A tyrosine on one of the target's helices is the landmark of this site, with side chains from all over the starting nanobody gathered around it. The target is a DUF4248 domain-containing protein from Bacteroidaceae, and the sequence here may be just one domain of it. All structures and binding outcomes below come from computer prediction, and none has been measured at the bench.

Target: MIVDEEKFVIKAYLKADLARLYSPNLPAGYAMCKLRSWIRRNKELHAHMYEGGEGKGDHSYTRRQVRLIFEYLGEP

Starting nanobody: QVQLQESGGGLVQAGGSLRLSCAASGSISSIDMVDWDRQAPGKQRELVATIDRDDYTYYADSVKGRFTISRDNAKNTVYLQMNSLKPEDTAVYYCNAQRFIRPLVELNYWGQGTQVTVSS

Modelled complex:
Amino acid sequence: MIVDEEKFVIKAYLKADLARLYSPNLPAGYAMCKLRSWIRRNKELHAHMYEGGEGKGDHSYTRRQVRLIFEYLGEP
Amino acid sequence: QVQLQESGGGLVQAGGSLRLSCAASGSISSIDMVDWDRQAPGKQRELVATIDRDDYTYYADSVKGRFTISRDNAKNTVYLQMNSLKPEDTAVYYCNAQRFIRPLVELNYWGQGTQVTVSS
């Protein structure tokens, strides 16, 4: 079996896609729930997540949000 | 330490309902997520539903619209209301509590399981 790791790039992602990078073995919906819980658990990260006018109901994290997630939670 | 005890399983006819309970004791204030999983004979354990400390939920497609996860913080108990039960819901149901200890690292605590049997 050949395993090819794609480089993580800081850009906008669908929430499901980013969550799957952090939890590749979980169903997308559960992975999203788990990533959201990690974000909310980190009070400093959570405090900054929506400063750019992003909506909590958006289907994507913006590049700004993805950079924050990377800085506080680390690379997937 | 966190200890979990499931209850509420049993034998029920197809179309019926059951409510499972997962009672938690110990250091429960630090629990970040609680899942219900199930495992049928000869199959792998699968996620059924989850609830986080802010009451955000997720359901597997196979149970969406029929099952509801909820929490009663006064009783330190998470519930799974199972309606419109089908024979394919027959399984041992487990609760799993997760405590986040470092970024992307968690501890898992499991109950012993409760049997649900749905007959036609």
């Amino acid at each position: 079996m050949i395993v090819d790791e794609e480089k993580f790039v800081i850009k906008a992602y669908l929430k499901a896609d980013l969550a799957r990078l952090y939890s590749p073995n979980l169903p997308a919906g559960y992975a999203m729930c788990k990533l959201r819980s990690w974000i909310r658990r980190n009070k400093e990260l959570h405090a900054h997540m929506y400063e750019g006018g992003e909506g909590k109901g958006d289907h994507s994290y913006t590049r700004r949000q993805v950079r924050l997630i990377f800085e506080y939670l680390g690379e997937p | 330490q966190v200890q979990l005890q499931e209850s509420g399983g049993g034998l029920v006819q197809a179309g019926g309902s059951l409510r499972l309970s997962c009672a938690a004791s110990g250091s429960i204030s630090s629990i970040d997520m609680v899942d219900w999983d199930r495992q049928a004979p000869g199959k792998q354990r699968e996620l059924v539903a989850t609830i986080d400390r802010d009451d955000y939920t997720y359901y597997a497609d196979s149970v969406k619209g029929r099952f509801t996860i909820s929490r009663d913080n006064a009783k330190n108990t998470v519930y799974l209301q199972m309606n419109s039960l089908k024979p394919e819901d027959t399984a041992v149901y487990y609760c799993n509590a997760q405590r986040f200890i470092r970024p992307l690292v968690e501890l898992n605590y499991w109950g012993q399981g409760t049997q649900v049997t749905v007959s036609s």

Numbering runs straight along each chain, with no antibody scheme. The landmark is the target's Tyr30. Further along the helix come the basic Lys34, Arg36, Arg40 and Arg41, interspersed with Cys33, Ser37 and Trp38, while Tyr22 and Leu73 lie nearby. Every swap is in the nanobody, and each variant is built on and compared with the current lead, which is initially the starting design.

## Variant 1: D32I

Asp32, in CDR1, forms a salt bridge with the target's Arg41. With isoleucine there, predicted binding is much weaker. Ile32 packs against the target's Ser37 and Arg41, but the salt bridge is gone, as is the hydrogen bond from the binder's Phe100 backbone to Arg41. Hydrophobic contact is probably a poor substitute for an opposite charge beside this arginine.

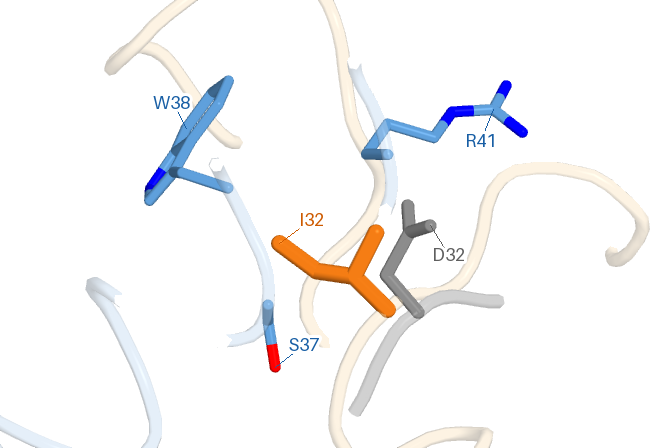
D32I beside target Ser37, Trp38 and Arg41, with the old side chain in gray, the new one in orange and target residues in blue. Throughout, dashed lines are the polar contacts of just the one model drawn; the text follows the consensus of the predictions, so the two can differ.

## Variant 2: D32H+L104P

The same salt-bridging Asp32 becomes histidine, and CDR3's Leu104, which rests on the target's Tyr22, becomes proline. This variant is expected to be a weaker binder. His32 packs and hydrogen-bonds with Arg41, while Pro104 makes no lasting contact, although the binder's Pro103 picks up Tyr22 and Trp38 on the target. The missing negative charge is a plausible cause, but the proline may contribute.

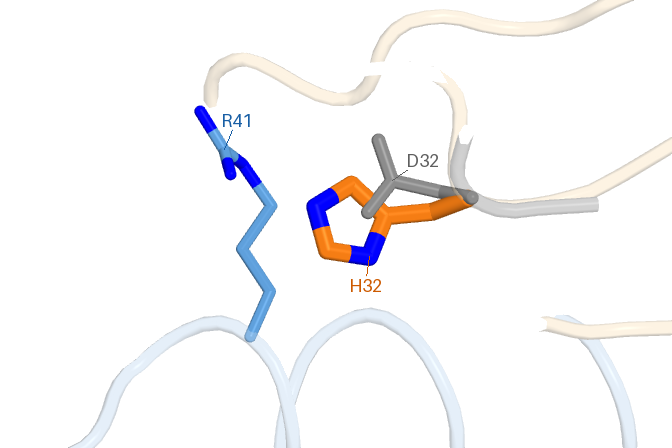
D32H next to the target's Arg41.

## Variant 3: D35N

Asp35 of CDR1 both packs against the target's Tyr30 and hydrogen-bonds to it. Changing the acid to its amide is predicted to be damaging. Asn35 keeps the hydrogen bond but loses the packing, and the binder's Gln98 no longer bonds to the target's Lys34. A carboxylate may be the better partner for the tyrosine hydroxyl, and may also suit the basic surroundings.

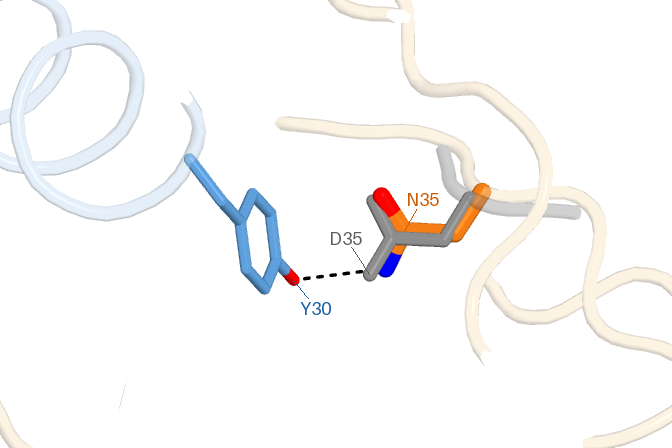
D35N with target Tyr30.

## Variant 4: R99I+V105P

Both positions are in CDR3, where Arg99 has no consistent target contact and Val105 only grazes the target's Trp38. Predicted binding is essentially unchanged, so the starting design remains the current lead. Ile99 brushes the target's Arg41 and Pro105 makes no regular contact. Elsewhere, the binder's Ser30 gains a backbone hydrogen bond to Arg41 while other hydrogen bonds are lost, so gains and losses may cancel.

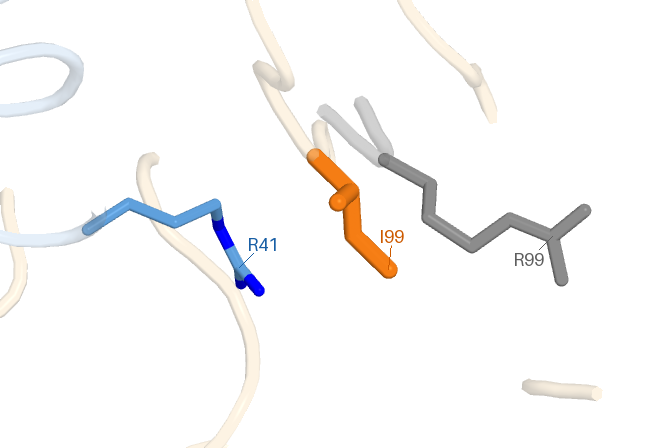
R99I near the target's Arg41.

## Variant 5: D52L+Y58R

In CDR2, Asp52 makes a salt bridge with the target's Arg36 and a hydrogen bond to Ser37, and Tyr58 lies against the target's Gly29 and Tyr30. The pair is predicted to be severely damaging. The modelled complex is too uncertain to read new contacts from. Removing an acid and replacing an aromatic ring with a positive charge could both hurt against a basic helix, and their effects can't be separated.

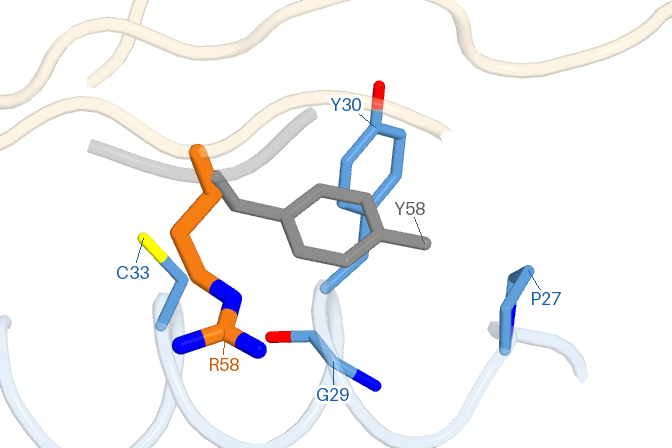
Y58R with target Pro27, Gly29, Tyr30 and Cys33.

## Variant 6: Q98K+R99I

CDR3's Gln98 hydrogen-bonds to the target's Tyr30 and Lys34, while its neighbor Arg99 has no settled partner. Predicted binding is stronger, and this becomes the current lead, with both swaps carried forward. Lys98 only just reaches Tyr30, and Ile99 only just reaches the target's Arg41. With hydrogen bonds lost and no firm contact added, the contacts don't explain the gain, and neither swap can be credited alone.

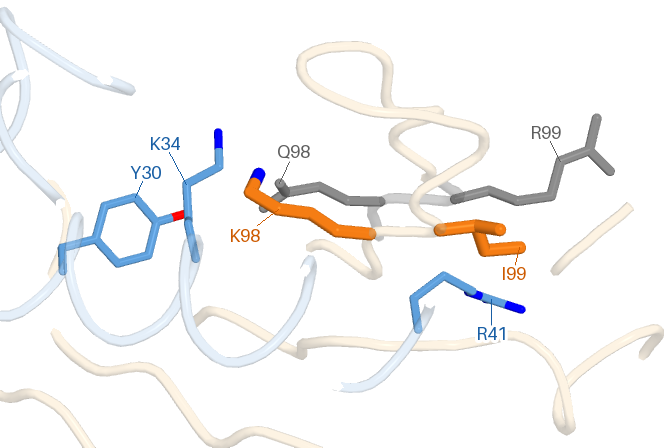
Q98K+R99I with target Tyr30, Lys34 and Arg41.

## Variant 7: T50H

In the current lead, CDR2's Thr50 sits against the target's Tyr30 and Cys33. The histidine version is expected to be a weaker binder. His50 keeps only the Tyr30 contact. The binder's Met33 also comes away from Cys33, and its Asp35 stops packing on Tyr30. The larger ring likely disturbs a closely fitted group of side chains.

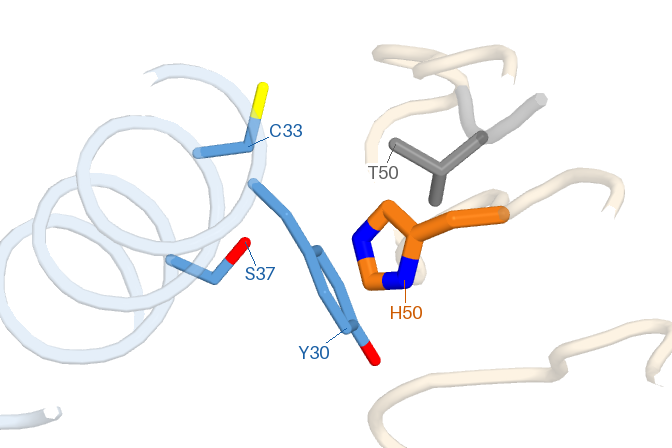
T50H among target Tyr30, Cys33 and Ser37.

## Variant 8: R53A+K98Q

Arg53 of CDR2 leans on the target's Arg40, with its positive charge close to both Arg40 and Arg41. Lys98, in light contact with the target's Tyr30, returns to glutamine. The combination is predicted to be tolerated, with no clear gain, and is not kept. Ala53 sheds the like-charge pairing along with most of the packing, and Gln98 recovers its hydrogen bonds to target Tyr30 and Lys34. Neither Arg53 nor Lys98 looks essential, though opposing effects could be hidden here.

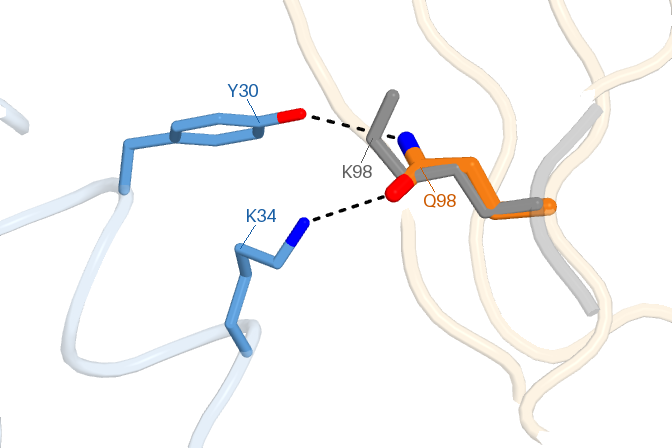
K98Q with the target's Tyr30 and Lys34.

## Variant 9: Y58G+F100D

Tyr58 covers the target's Gly29 and Tyr30. Phe100, in CDR3, lies across the target's Lys34, Ser37 and Trp38, and its backbone hydrogen-bonds to Arg41. Predicted binding is far weaker after these swaps, and no reliable binding geometry emerges. Stripping aromatic packing from both loops at once probably costs more than an extra acid can repay, even on a positively charged surface.

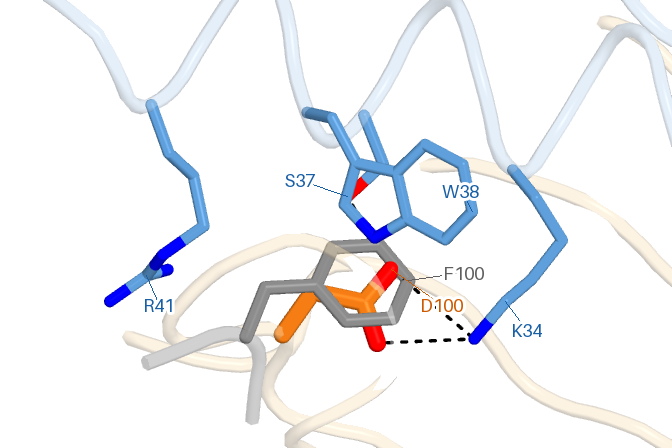
F100D with target Lys34, Ser37, Trp38 and Arg41.

## Variant 10: Y58K+F100Y

The same aromatics change again: Tyr58, over target Gly29 and Tyr30, becomes lysine, and Phe100, over target Lys34, Ser37 and Trp38, gains a hydroxyl. The result is expected to be a much weaker binder. Its placement on the target is again uncertain. Loss of Tyr58 is common to variants 5, 9 and 10, which suggests that its ring matters, although a second swap accompanies it every time.

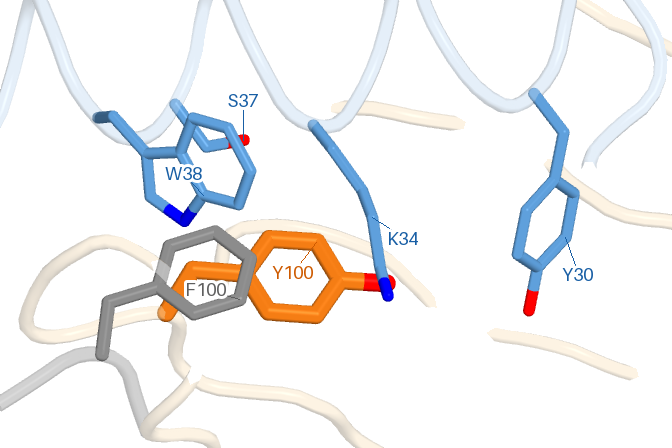
F100Y with target Tyr30, Lys34, Ser37 and Trp38.

## Variant 11: F100L

Here Phe100 changes alone, trading the ring that touches target Lys34, Ser37 and Trp38 for a smaller, branched side chain. The swap is predicted to be advantageous, and it joins Q98K+R99I in the current lead. Leu100 gives up Trp38 but keeps the other packing and the backbone bond to the target's Arg41. The binder's Arg102 now makes a backbone hydrogen bond to Trp38, and its Pro103 gains the target's Tyr22. Leucine may leave room for the rest of CDR3 to settle closer.

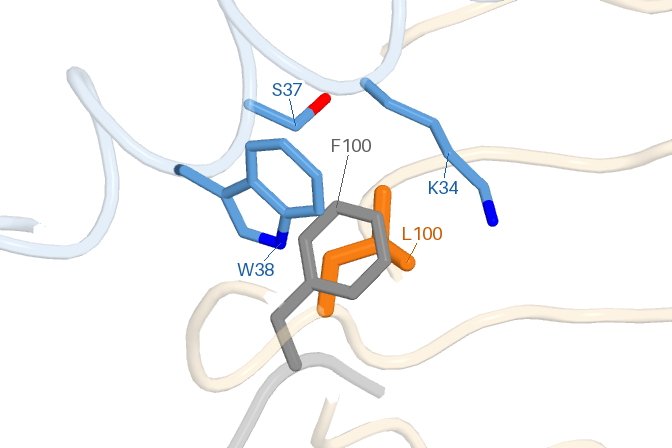
F100L against target Lys34, Ser37 and Trp38.

## Variant 12: D32N+K98R

Asp32 now packs on the target's Ser37 as well as pairing with Arg41, and Lys98 skims the target's Tyr30 and Lys34. With both replaced, predicted binding is much weaker. Asn32 hydrogen-bonds to Ser37 and touches Arg41, but cannot form a salt bridge. Arg98 bonds to Tyr30 while bringing its positive charge near Lys34. Either could hurt, and the result fits the earlier losses on removing the acid at position 32.

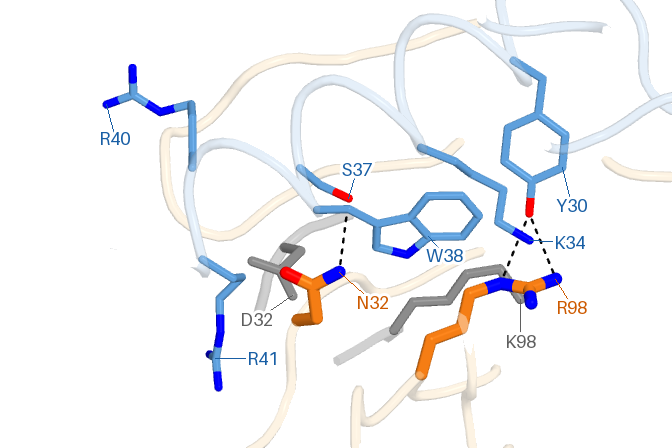
D32N+K98R with target Tyr30, Lys34, Ser37, Trp38, Arg40 and Arg41.

## Variant 13: L100P+I101R

Leu100 packs on target Lys34 and Ser37 and bonds to Arg41 through its backbone, while Ile101 has only glancing contact with target Trp38 and Arg41. This variant is expected to be a weaker binder. Pro100 moves its packing from Lys34 to Arg41, and both new residues make backbone bonds to that arginine. The binder's Asp32 switches its salt bridge to the target's Arg40, and its Ser30 loses the bond to Arg41. This rearrangement, or the added positive charge, may be responsible.

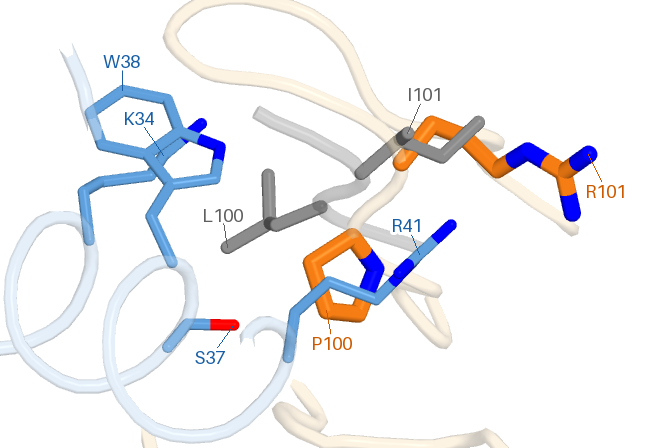
L100P+I101R with target Lys34, Ser37, Trp38 and Arg41.

## Variant 14: L104V

In the current lead, Leu104 makes only marginal contact with the target's Trp38. Shortening it to valine leaves predicted binding about the same, and the swap is not kept. Val104 is just as peripheral, so the exact size of this side chain probably matters little.

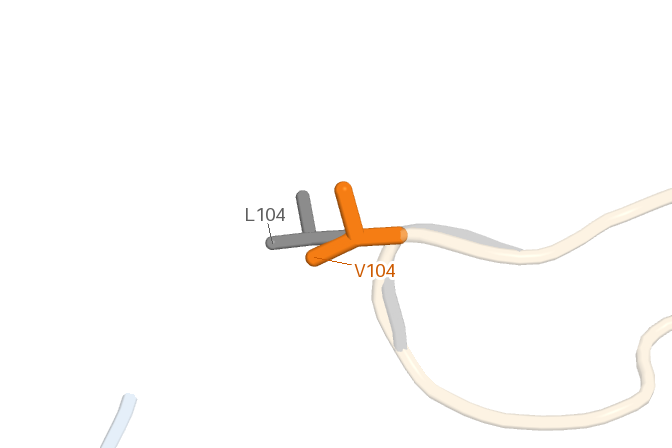
L104V, with no target residue near enough to be drawn.

## Variant 15: S30N+L100F

The binder's Ser30, in CDR1, makes a backbone hydrogen bond to the target's Arg41. Leu100, on target Lys34 and Ser37, goes back to phenylalanine. Together the swaps are predicted to be damaging. Asn30 preserves the backbone bond, and Phe100 adds packing on target Trp38 and Arg41. However, the binder's Arg102 loses its bond to Trp38 and its Pro103 leaves the target's Tyr22. This mirrors variant 11, so the returning ring is the likelier cause, despite touching more of the target itself.

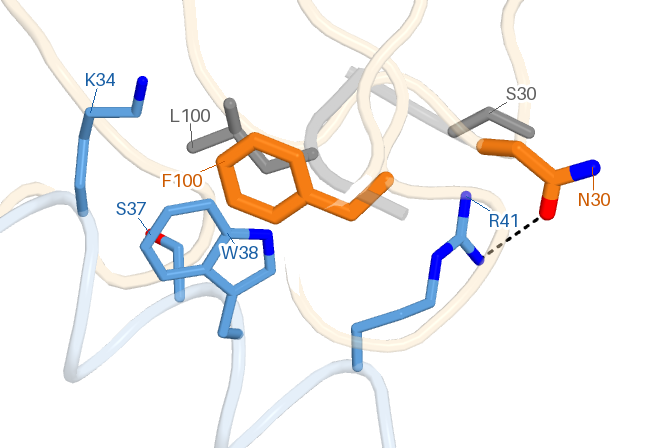
S30N+L100F with target Lys34, Ser37, Trp38 and Arg41.

## Variant 16: Y56R

Tyr56 of CDR2 rests against the target's Arg36. Arginine in its place is predicted to be tolerated, and the current lead stands. Arg56 still packs on Arg36, despite the like charges. Arginines can stack against one another, and water may soften the repulsion.

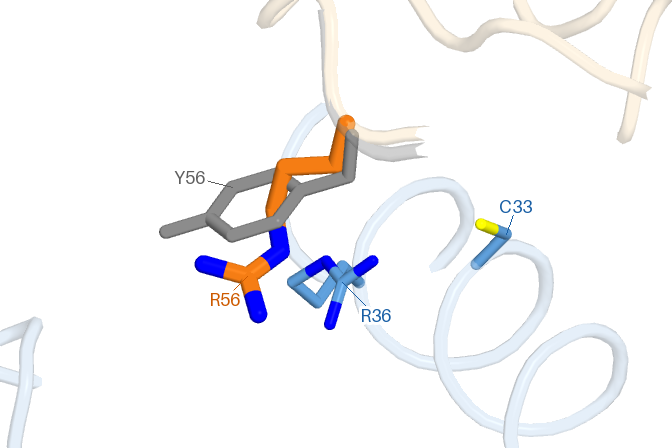
Y56R near target Cys33 and Arg36.

## Variant 17: Y56D

The same tyrosine, lying on the target's Arg36, now becomes an acid. Predicted binding is no stronger or weaker to speak of, so Tyr56 stays. Asp56 keeps the packing and adds a salt bridge with Arg36. That arginine already pairs with the binder's Asp52, which may limit the value of another acid. With opposite charges faring alike, position 56 appears permissive.

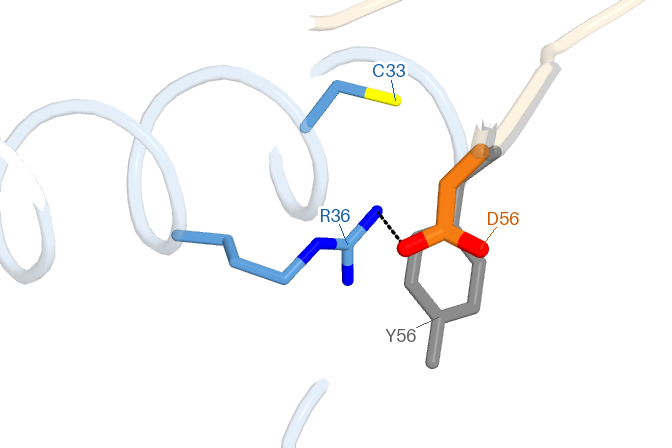
Y56D near target Cys33 and Arg36.

## Variant 18: P103S

Pro103, in CDR3, nestles against the target's Tyr22, Trp38 and Leu73. With serine there, the design is expected to be a far weaker binder. Ser103 retains only a faint contact with Leu73. Proline likely supplies both a nonpolar ring for this hydrophobic patch and a rigid backbone for the loop, and serine offers neither.

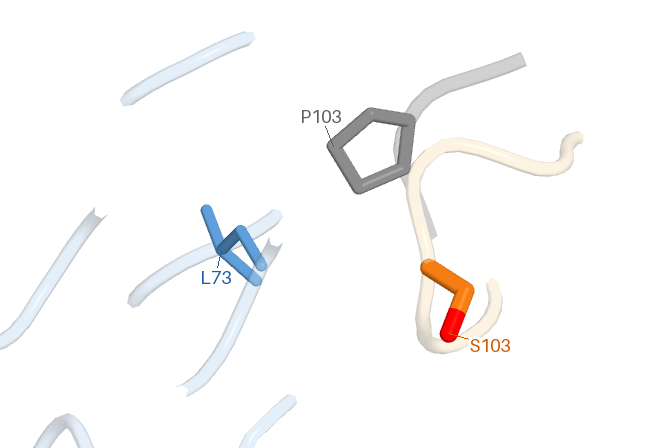
P103S near target Leu73, with the old binder laid onto the new pose.

## What this target wants

The best design overall is variant 11, carrying Q98K+R99I+F100L. Its predicted binding is much stronger than that of the starting design, and its interface is modelled with confidence.

Final nanobody: QVQLQESGGGLVQAGGSLRLSCAASGSISSIDMVDWDRQAPGKQRELVATIDRDDYTYYADSVKGRFTISRDNAKNTVYLQMNSLKPEDTAVYYCNAKILIRPLVELNYWGQGTQVTVSS

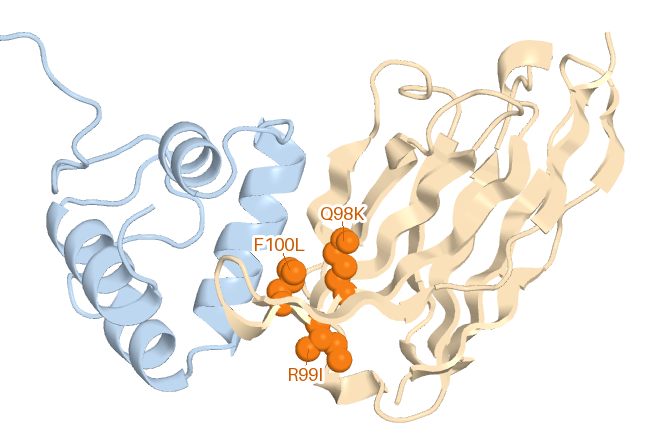
The whole final complex, with the target in pale blue, the binder in pale orange and side chains that differ from the start as orange spheres.

Along the basic helix, the predictions favor well-placed acids. The binder's Asp32, opposite the target's Arg41, has the best support. Its Asp52, Asp54 and Glu106 pair with target Arg36, Arg40 and Lys34 respectively, though none is tested alone. An extra salt bridge from binder position 56 brings no predicted gain.

Around the target's Tyr30, the predictions favor a close fit: an acid at binder position 35, a small side chain such as threonine at 50 and probably an aromatic ring at 58. The binder's Met33 and framework Leu47 complete that packing.

In CDR3, they favor leucine over phenylalanine at 100 and proline at 103, against the target's Tyr22, Trp38 and Leu73. Lys98 and Ile99 are favored as a pair, for reasons that remain unclear, while binder positions 56 and 104 accept the alternatives tried.

The changes they advise against are neutralizing the binder's Asp32 or Asp35, crowding position 50, giving up the Tyr58 ring and replacing Pro103 with a small polar residue.